Biochemist: The starting design is an 89-residue helical minibinder against an iron-sulfur cluster biosynthesis family protein from Paenibacillus.

Target sequence: MHIQITDLAAQRLTESLNDQPGYFKVFYDMEGCGCNGIVVLLIVDEPAALDEQIETNLVPFYVDPKHQLNLESSMKLDSQANYSAYTLSSDSGVISSNLRLRDARAAAVGTASASDACML

Starting binder: GIRELRRLVKRINKRLNALQEIVYELYEKGYSEKIIQKVARDFMEKYVENDIERLKKLEKELELSEEDYLSYEEVVAKYERYKRKLGLN

Co-folded model of the target and the binder:
């Protein structure tokens, strides 16, 4: 599996790390109040043990093998001109025309919540 | 009309998501590719194929907003991708 990342998308992804360590993961969000699942791009502290690596022209991406049917062997990640989202596509068609980036690192969502003992 | 199109998009996507779960579970249990393909083909024929054909017909009859057309395009592309990746073509 390979993702070709455009120059603009690569710049935006690098900026999104905010000079902190992180990994990019293609995630299929199945949650929602009866909504269809969507593909999102996560920044995580570490890949999961069973995640598979996706080669790119920037840094490796990761994916849960359960969700591989949602992806193609060769893909392109592009940045929308208005900076609202990314487009993930392949020669066979669009995968997501509105791919959102979500920072799921512990520092981004609050370190106190991740190690919070306020429940006990 | 447009409400039927939106309903079909949601239903097809939900059923494809269910197929993804089934395929993954069969893979984890060590079933052969031939068995997984048969299960997936039977699932597509029973639960997805008629809805896809109806959806495509509605798209030809209706003038879709940009948002509705993108939703249509994404679900049709997902259906075709699943078929190709599962070897159902």
């Amino acid at each position: 599996m390979h993702i070709q990342i455009t120059d603009l998308a690569a710049q935006r992804l690098t900026e999104s790390l905010n000079d902190q360590p992180g990994y990019f993961k293609v995630f299929y969000d199945m949650e929602g109040c009866g909504c269809n699942g969507i593909v999102v791009l996560l920044i995580v502290d570490e890949p999961a043990a069973l995640d598979e690596q996706i080669e790119t022209n920037l840094v490796p991406f990761y994916v849960d093998p359960k969700h591989q049917l949602n992806l193609e062997s060769s893909m392109k990640l592009d940045s929308q001109a208005n900076y609202s989202a990314y487009t993930l596509s392949s020669d066979s068609g669009v995968i997501s025309s509105n791919l959102r980036l979500r920072d799921a690192r512990a520092a981004a969502v609050g370190t106190a919540s991740a190690s919070d003992a306020c429940m006990l | 009309g447009i409400r039927e199109l939106r309903r079909l998009v949601k239903r097809i996507n939900k059923r494809l998501n269910a197929l993804q779960e089934i395929v993954y579970e069969l893979y984890e249990k060590g079933y052969s590719e031939k068995i997984i393909q048969k299960v997936a083909r039977d699932f597509m024929e029973k639960y997805v194929e008629n809805d896809i054909e109806r959806l495509k017909k509605l798209e030809k009859e209706l003038e879709l907003s940009e948002e509705d057309y993108l939703s249509y395009e994404e679900v049709v592309a997902k259906y075709e991708r699943y078929k190709r990746k599962l070897g159902l073509n």

How does it sit?

Structural biologist: All structures and outcomes here are computed, with none measured. Helices 1 and 3 face the target. On helix 1, Asn17 meets target Tyr28 and Met30, and Gln20 meets His67, Leu69 and Asn70. Helix 3 runs from target Ser97 and Val94 to Glu72 and Leu69.

Biochemist: What does L70A+R84L do?

Structural biologist: It comes out far behind the starting design in the prediction. Binder Leu70 rested against target Ser97, while Arg84 formed a salt bridge with Glu72 and a hydrogen bond to Ser92. Leucine can make neither bond, a plausible cost, but the variant has no reliable placement and the effects cannot be separated.

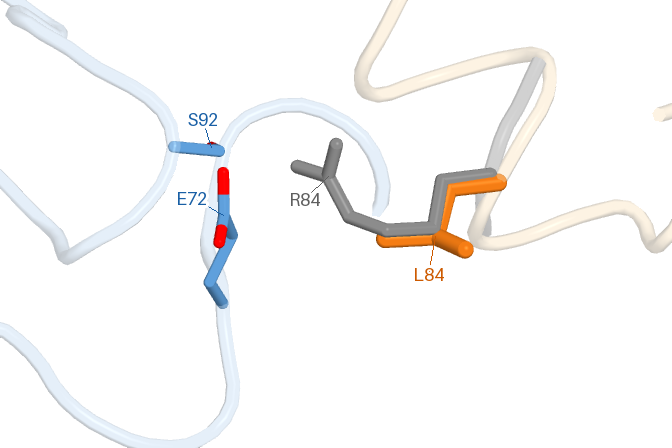
R84L near target Glu72 and Ser92, with the old side chain gray, the new one orange and target residues blue. In every panel, a dashed line is a polar contact in that particular model; the text follows the consensus of the predictions, so the two can differ.

Biochemist: And N17Y+E74K?

Structural biologist: The calculation disfavors it, again without a trustworthy pose. Binder Asn17 hydrogen-bonded to target Tyr28, and Glu74 to Ser97. Extra bulk at 17 or the reversed charge at 74 could disrupt those bonds.

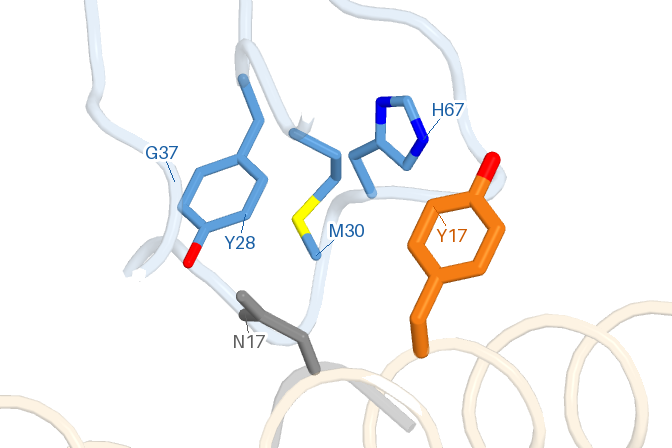
N17Y with target Tyr28, Met30, Gly37 and His67.

Biochemist: How about D42A+A77N?

Structural biologist: This pair is expected to enhance affinity and becomes the incumbent, the best design so far. Binder Ala77 only grazed target Val94, whereas asparagine's amide hydrogen-bonds to that strand residue's backbone. Binder Arg81 also gains contact with Ile95. Position 42, on helix 2, makes no lasting contact either way, so Asn77 is the likelier contributor, though it is not tested alone.

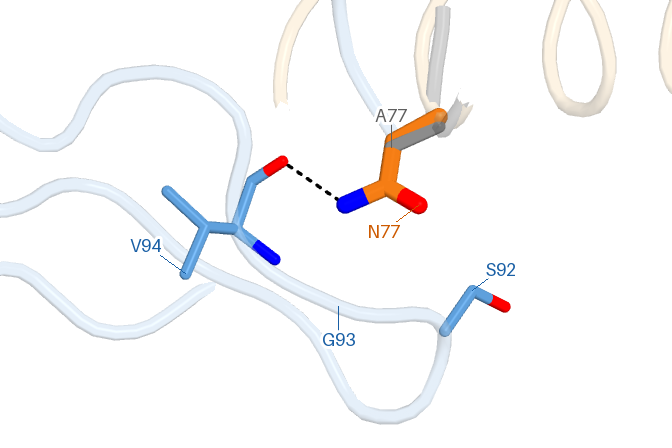
A77N beside target Ser92, Gly93 and Val94.

Biochemist: What happens with Q20M+L70N on that background?

Structural biologist: It comes out ahead in the prediction, and both changes are kept. Binder Met20 gives up glutamine's hydrogen bond to target Asn70, but keeps His67 and Leu69 and reaches Met30, largely nonpolar company that may suit it. The binder's new Asn70 hardly reaches Ser97, while its Glu21 gains a salt bridge with target Lys66.

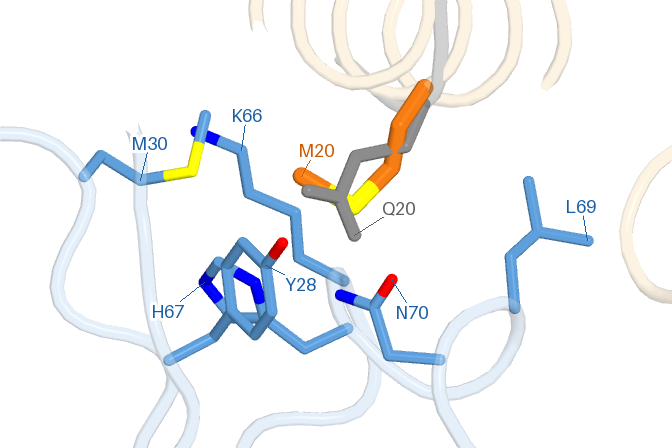
Q20M among target Tyr28, Met30, Lys66, His67, Leu69 and Asn70.

Biochemist: What about K10E+Y24H+K85P?

Structural biologist: It is strongly disfavored by the calculation, with no dependable pose. Binder Lys10 lay against target Asn36, Tyr24 against Lys66, and Lys85 hydrogen-bonded to the backbone of Gln68 and Leu71. Proline cannot supply those bonds and tends to break helices, so it is one suspect among the three.

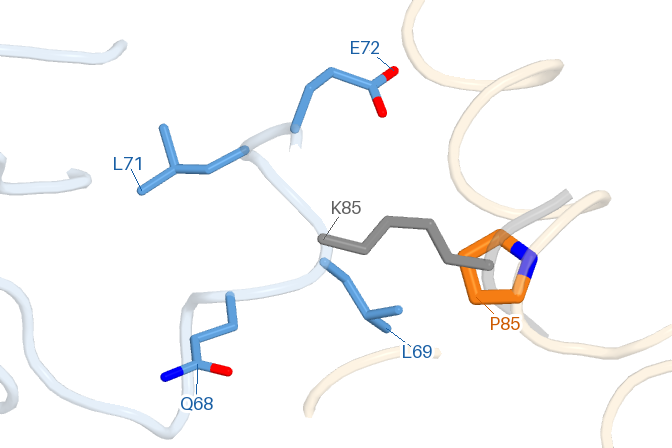
K85P, laid onto the earlier design's pose, with target Gln68, Leu69, Leu71 and Glu72.

Biochemist: Does K60R matter?

Structural biologist: It comes out level in the prediction, so the incumbent stays. This helix 2 position keeps its positive charge and has no persistent target contact. Binder Asn17 loses its contacts with target Tyr28, at no evident cost.

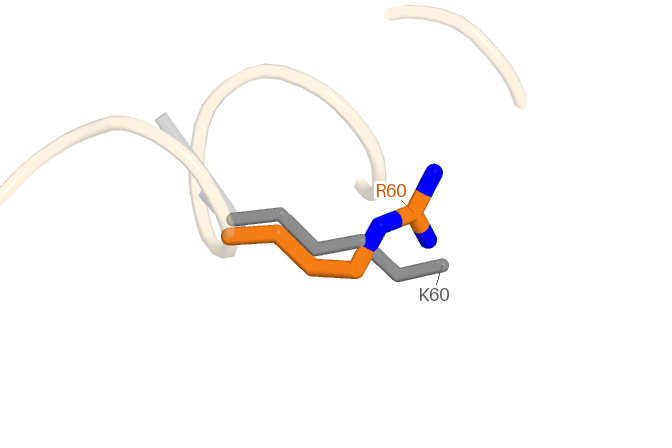
K60R, with no target residue close enough to draw.

Biochemist: And K10S+Y82H?

Structural biologist: That design is expected to reduce affinity. Serine at binder position 10 is too short to do more than brush target Asn36. His82 retains tyrosine's contact with Leu69 and hydrogen bond to target Asn70, but packs less against the latter. Binder Asn17 and Arg81 also lose hydrogen bonds, to Tyr28 and the Leu69 backbone respectively. Either change could be responsible.

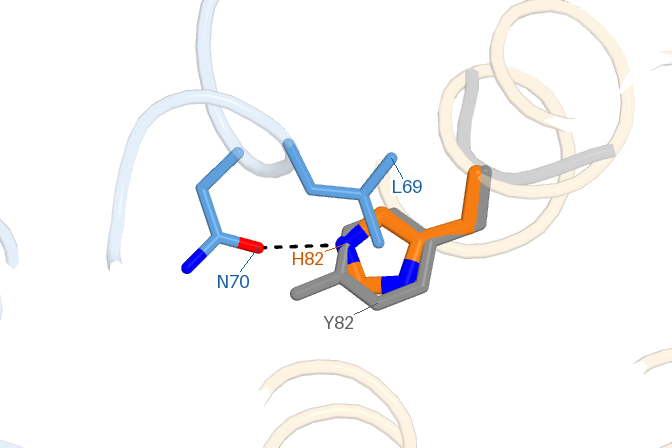
Y82H beside target Leu69 and Asn70.

Biochemist: What does R41K do?

Structural biologist: The calculation is essentially indifferent, and it is not kept. One cation replaces another on helix 2, and neither engages the target steadily.

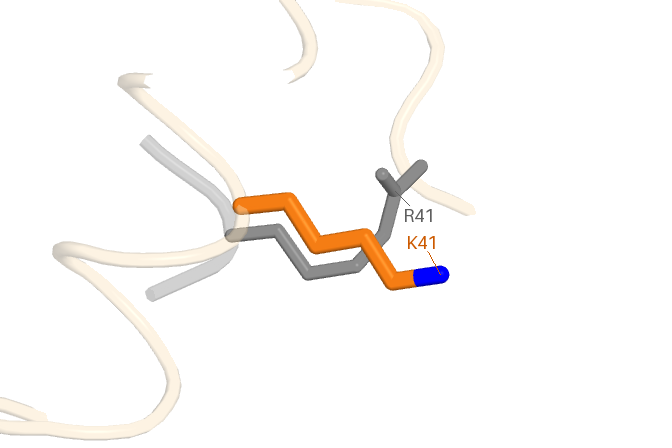
R41K, with no target residue within drawing range.

Biochemist: How does M20V+K78L+Y82H fare?

Structural biologist: The calculation favors it, making it the incumbent. Binder Val20 lets go of target Met30 and touches Lys66, His67 and Leu69. Leu78 trades lysine's hydrogen bond to Tyr28 for packing against target Asn70, to which His82 and now binder Asn17 hydrogen-bond. Binder Arg81 gains a salt bridge with Glu72. The same Asn17 and Arg81 hydrogen bonds disappear as with K10S+Y82H, so those losses and His82 are tolerable here, though no single change can take the credit.

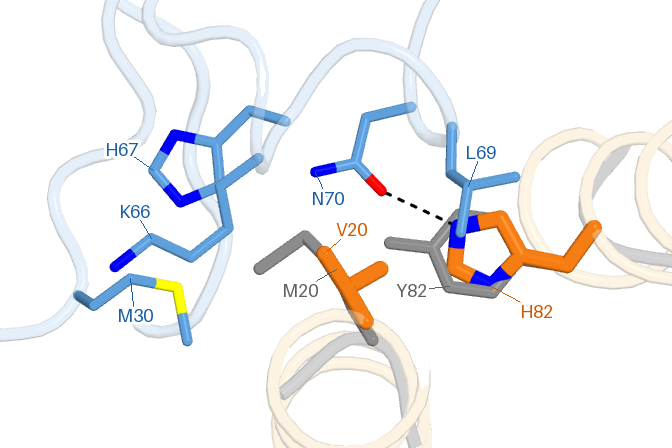
M20V and Y82H with target Met30, Lys66, His67, Leu69 and Asn70.

Biochemist: What about N13V+E21Y+K85S?

Structural biologist: It falls far behind in the prediction. Binder Asn13 only skimmed the target, and valine gains packing with Met30 and Ile38. But Tyr21 cannot keep glutamate's salt bridge with target Lys66, and Ser85, though still touching Leu69, loses lysine's bonds to the Gln68 and Leu71 backbone. Those polar losses may outweigh the new packing.

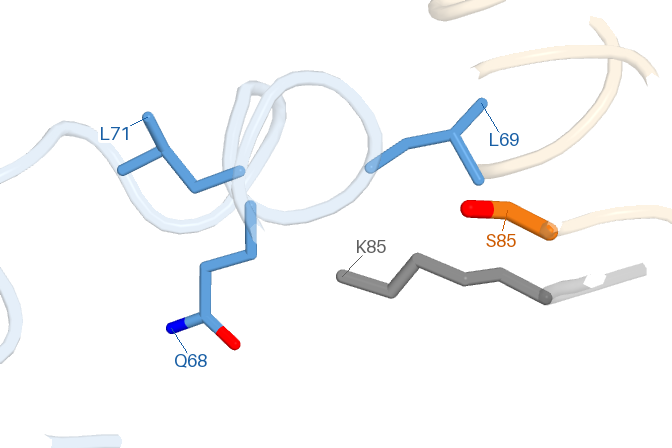
K85S near target Gln68, Leu69 and Leu71.

Biochemist: And V20A alone?

Structural biologist: It is expected to enhance affinity and is carried forward. Binder Ala20 touches only target Leu69, giving up Lys66 and His67, and Glu21 exchanges its Lys66 salt bridge for a hydrogen bond to His67. Lost packing does not explain a gain; perhaps alanine fits with less crowding, or stabilizes the helix better than branched valine. That salt bridge also appears dispensable.

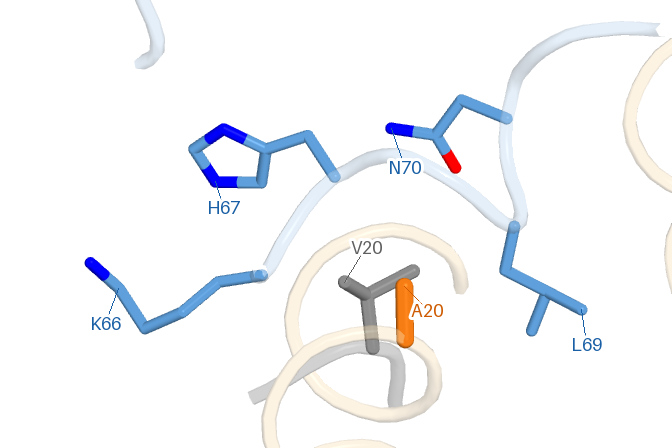
V20A with target Lys66, His67, Leu69 and Asn70.

Biochemist: What comes of N17K+N70D+R81N?

Structural biologist: It draws roughly even in the prediction, leaving the incumbent in place. Binder Lys17 bonds to the target's Gly37 backbone instead of its Asn70. Asp70 still touches Ser97, without the hydrogen bond asparagine had acquired there. Asn81 replaces arginine's salt bridge to Glu72 with a hydrogen bond, while binder Lys85 takes up a bridge to Glu72. Gains and losses may cancel.

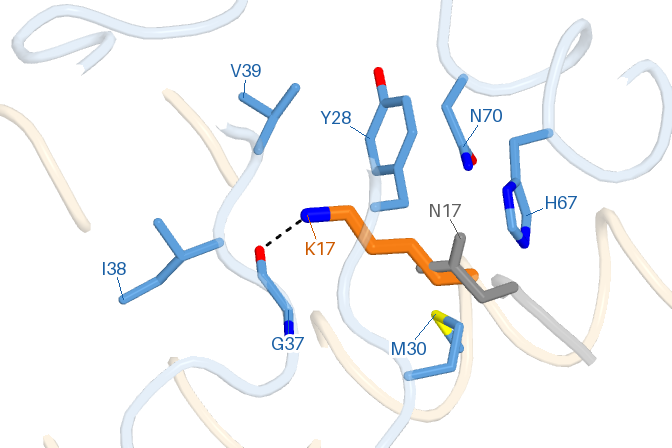
N17K among target Tyr28, Met30, Gly37, Ile38, Val39, His67 and Asn70.

Biochemist: How about N17Q+Y24Q+E73S?

Structural biologist: This one is disfavored by the calculation. Binder Gln17 keeps asparagine's partners and adds target Ile38, and Gln24 still lies against Pro65 and Lys66. However, Ser73 loses glutamate's contact with Val94, and binder Glu21 loses its bond to His67. Those losses, or removing the broad aromatic face at 24, might account for it.

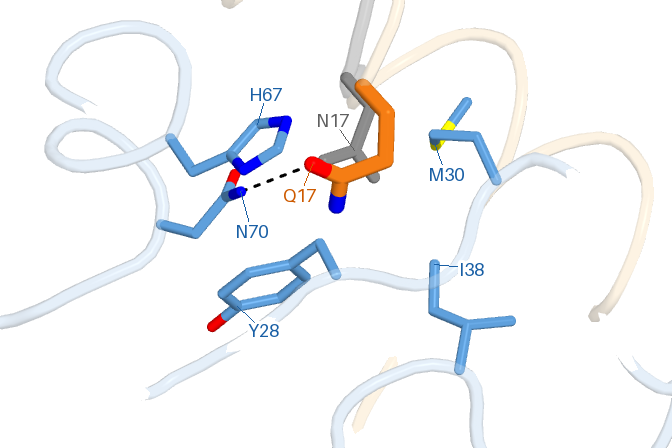
N17Q with target Tyr28, Met30, Ile38, His67 and Asn70.

Biochemist: What does N70Y do by itself?

Structural biologist: It comes out ahead in the prediction and becomes the incumbent. Binder Tyr70 gives up the hydrogen bond to target Ser97 but spreads its ring over Ser97 and Asn98. Binder Glu74 also releases Ser97, and Glu73 leaves Val94, while Arg6 and Val9 reach target Gly34 and Lys10 reaches Gly32. The benefit may come from this wider rearrangement, which brings helix 1 against the glycine-rich loop.

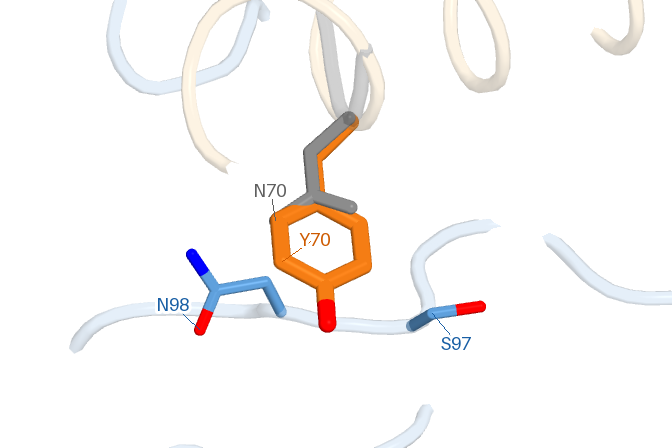
N70Y beside target Ser97 and Asn98, with the old binder laid onto the new pose.

Biochemist: And V75T+R81Y?

Structural biologist: It is expected to reduce affinity sharply. Binder Val75 packed against target Ile38, which the more polar threonine scarcely contacts. Tyr81 makes hydrogen bonds around Leu71 and Glu72, but loses arginine's salt bridge and its bonds to the backbone of target Asn70 and Val94. Helix 1 also loses Gly32 and Gly34. An earlier design held level without Arg81, so the missing charge may not be the whole explanation.

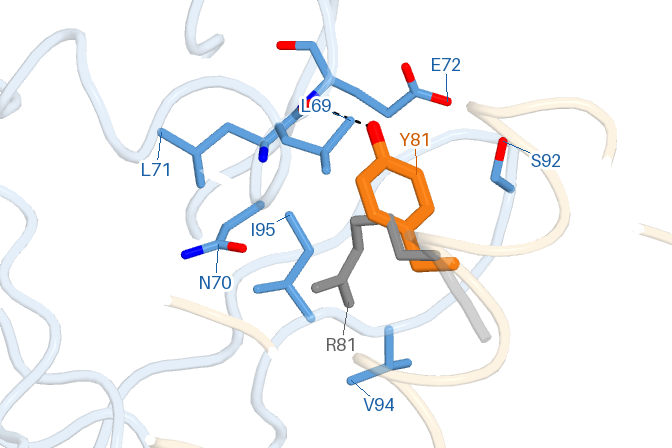
R81Y with target Leu69, Asn70, Leu71, Glu72, Ser92, Val94 and Ile95.

Biochemist: What about K10Y+L86F?

Structural biologist: The calculation disfavors it heavily. Both rings keep their predecessors' partners: target Gly32 and Cys33 for binder position 10, and Leu69 for 86. Yet binder Arg6 and Val9 lose Gly34, and Lys14 loses Met30. Added bulk at either end may shift helix 1, despite new hydrogen bonds from helix 3.

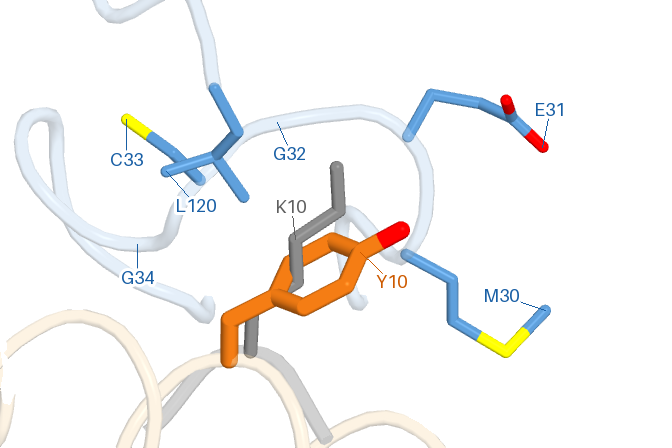
K10Y near target Met30, Glu31, Gly32, Cys33, Gly34 and Leu120.

Biochemist: And L86K?

Structural biologist: It comes out far behind in the prediction, with no convincing placement. Binder Leu86 made a hydrophobic contact with target Leu69. Since this is the only change, the position seems to matter greatly, probably because a charge suits that nonpolar contact poorly.

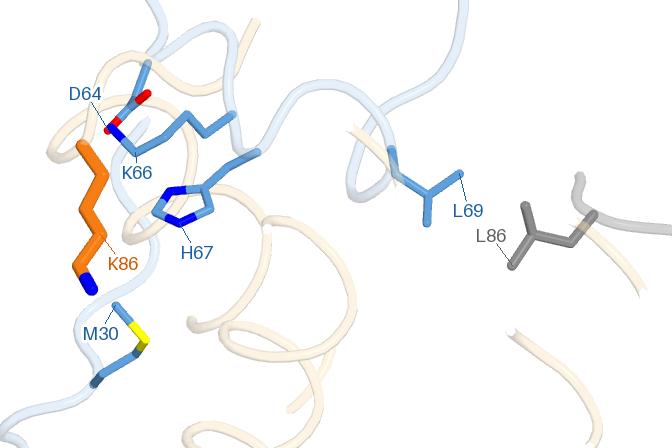
L86K, laid onto the earlier design's pose, with target Met30, Asp64, Lys66, His67 and Leu69.

Biochemist: How does E74Y fare?

Structural biologist: It is expected to reduce affinity. In the incumbent, binder Glu74 hydrogen-bonds to target Ser96 and the backbone of Ile38 and Val39. Tyrosine touches all three but bonds to none, and helix 1 loses Gly32 and Gly34. The carboxylate likely serves as an anchor that a ring cannot replace.

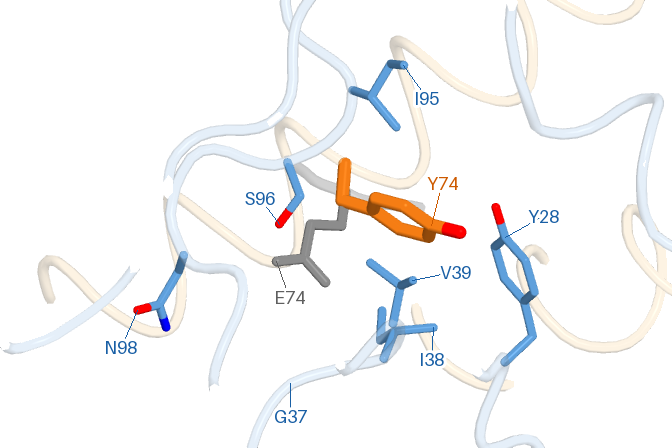
E74Y among target Tyr28, Gly37, Ile38, Val39, Ile95, Ser96 and Asn98.

Biochemist: Which design is best overall?

Structural biologist: The one that added N70Y, carrying Q20A+D42A+L70Y+A77N+K78L+Y82H relative to the start. It comes out far ahead of the start in the prediction, with a confidently modelled interface.

Final binder: GIRELRRLVKRINKRLNALAEIVYELYEKGYSEKIIQKVARAFMEKYVENDIERLKKLEKELELSEEDYYSYEEVVNLYERHKRKLGLN

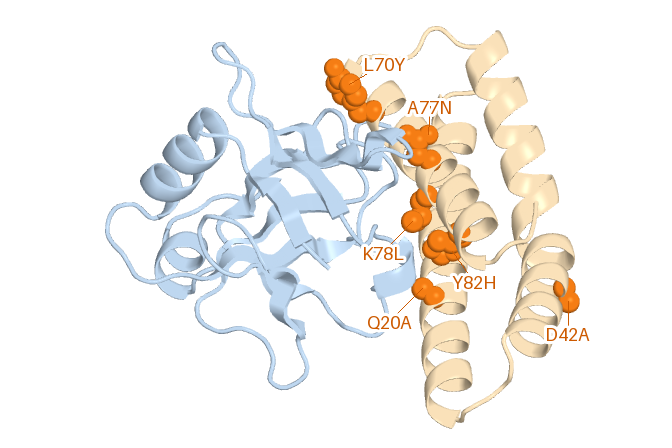
The whole final complex, target pale blue and binder pale orange, with side chains that differ from the start as orange spheres.

Biochemist: So what does this target want from a binder?

Structural biologist: The predictions favor a mix of packing and polar anchors. Single changes give the clearest evidence: on the binder, small alanine over valine at 20 and nonpolar leucine over lysine at 86, both against target Leu69; tyrosine over asparagine at 70, covering Ser97 and Asn98; and glutamate over tyrosine at 74, bonding to Ser96 and the Ile38 and Val39 backbone.

With less certainty, because they changed in groups, the predictions favor binder Asn77 and Lys85 for bonding to target backbone, Arg81 and Arg84 facing Glu72, Val75 against Ile38, and Leu78 and His82 around target Asn70. They also favor keeping helix 1, with Lys10, against the glycine-rich loop.

They argue against lysine at 86 and tyrosine at 74, and more tentatively against added rings at 10 or 86 and proline or serine at 85. Conservative swaps on helix 2, away from the interface, offer no predicted gain.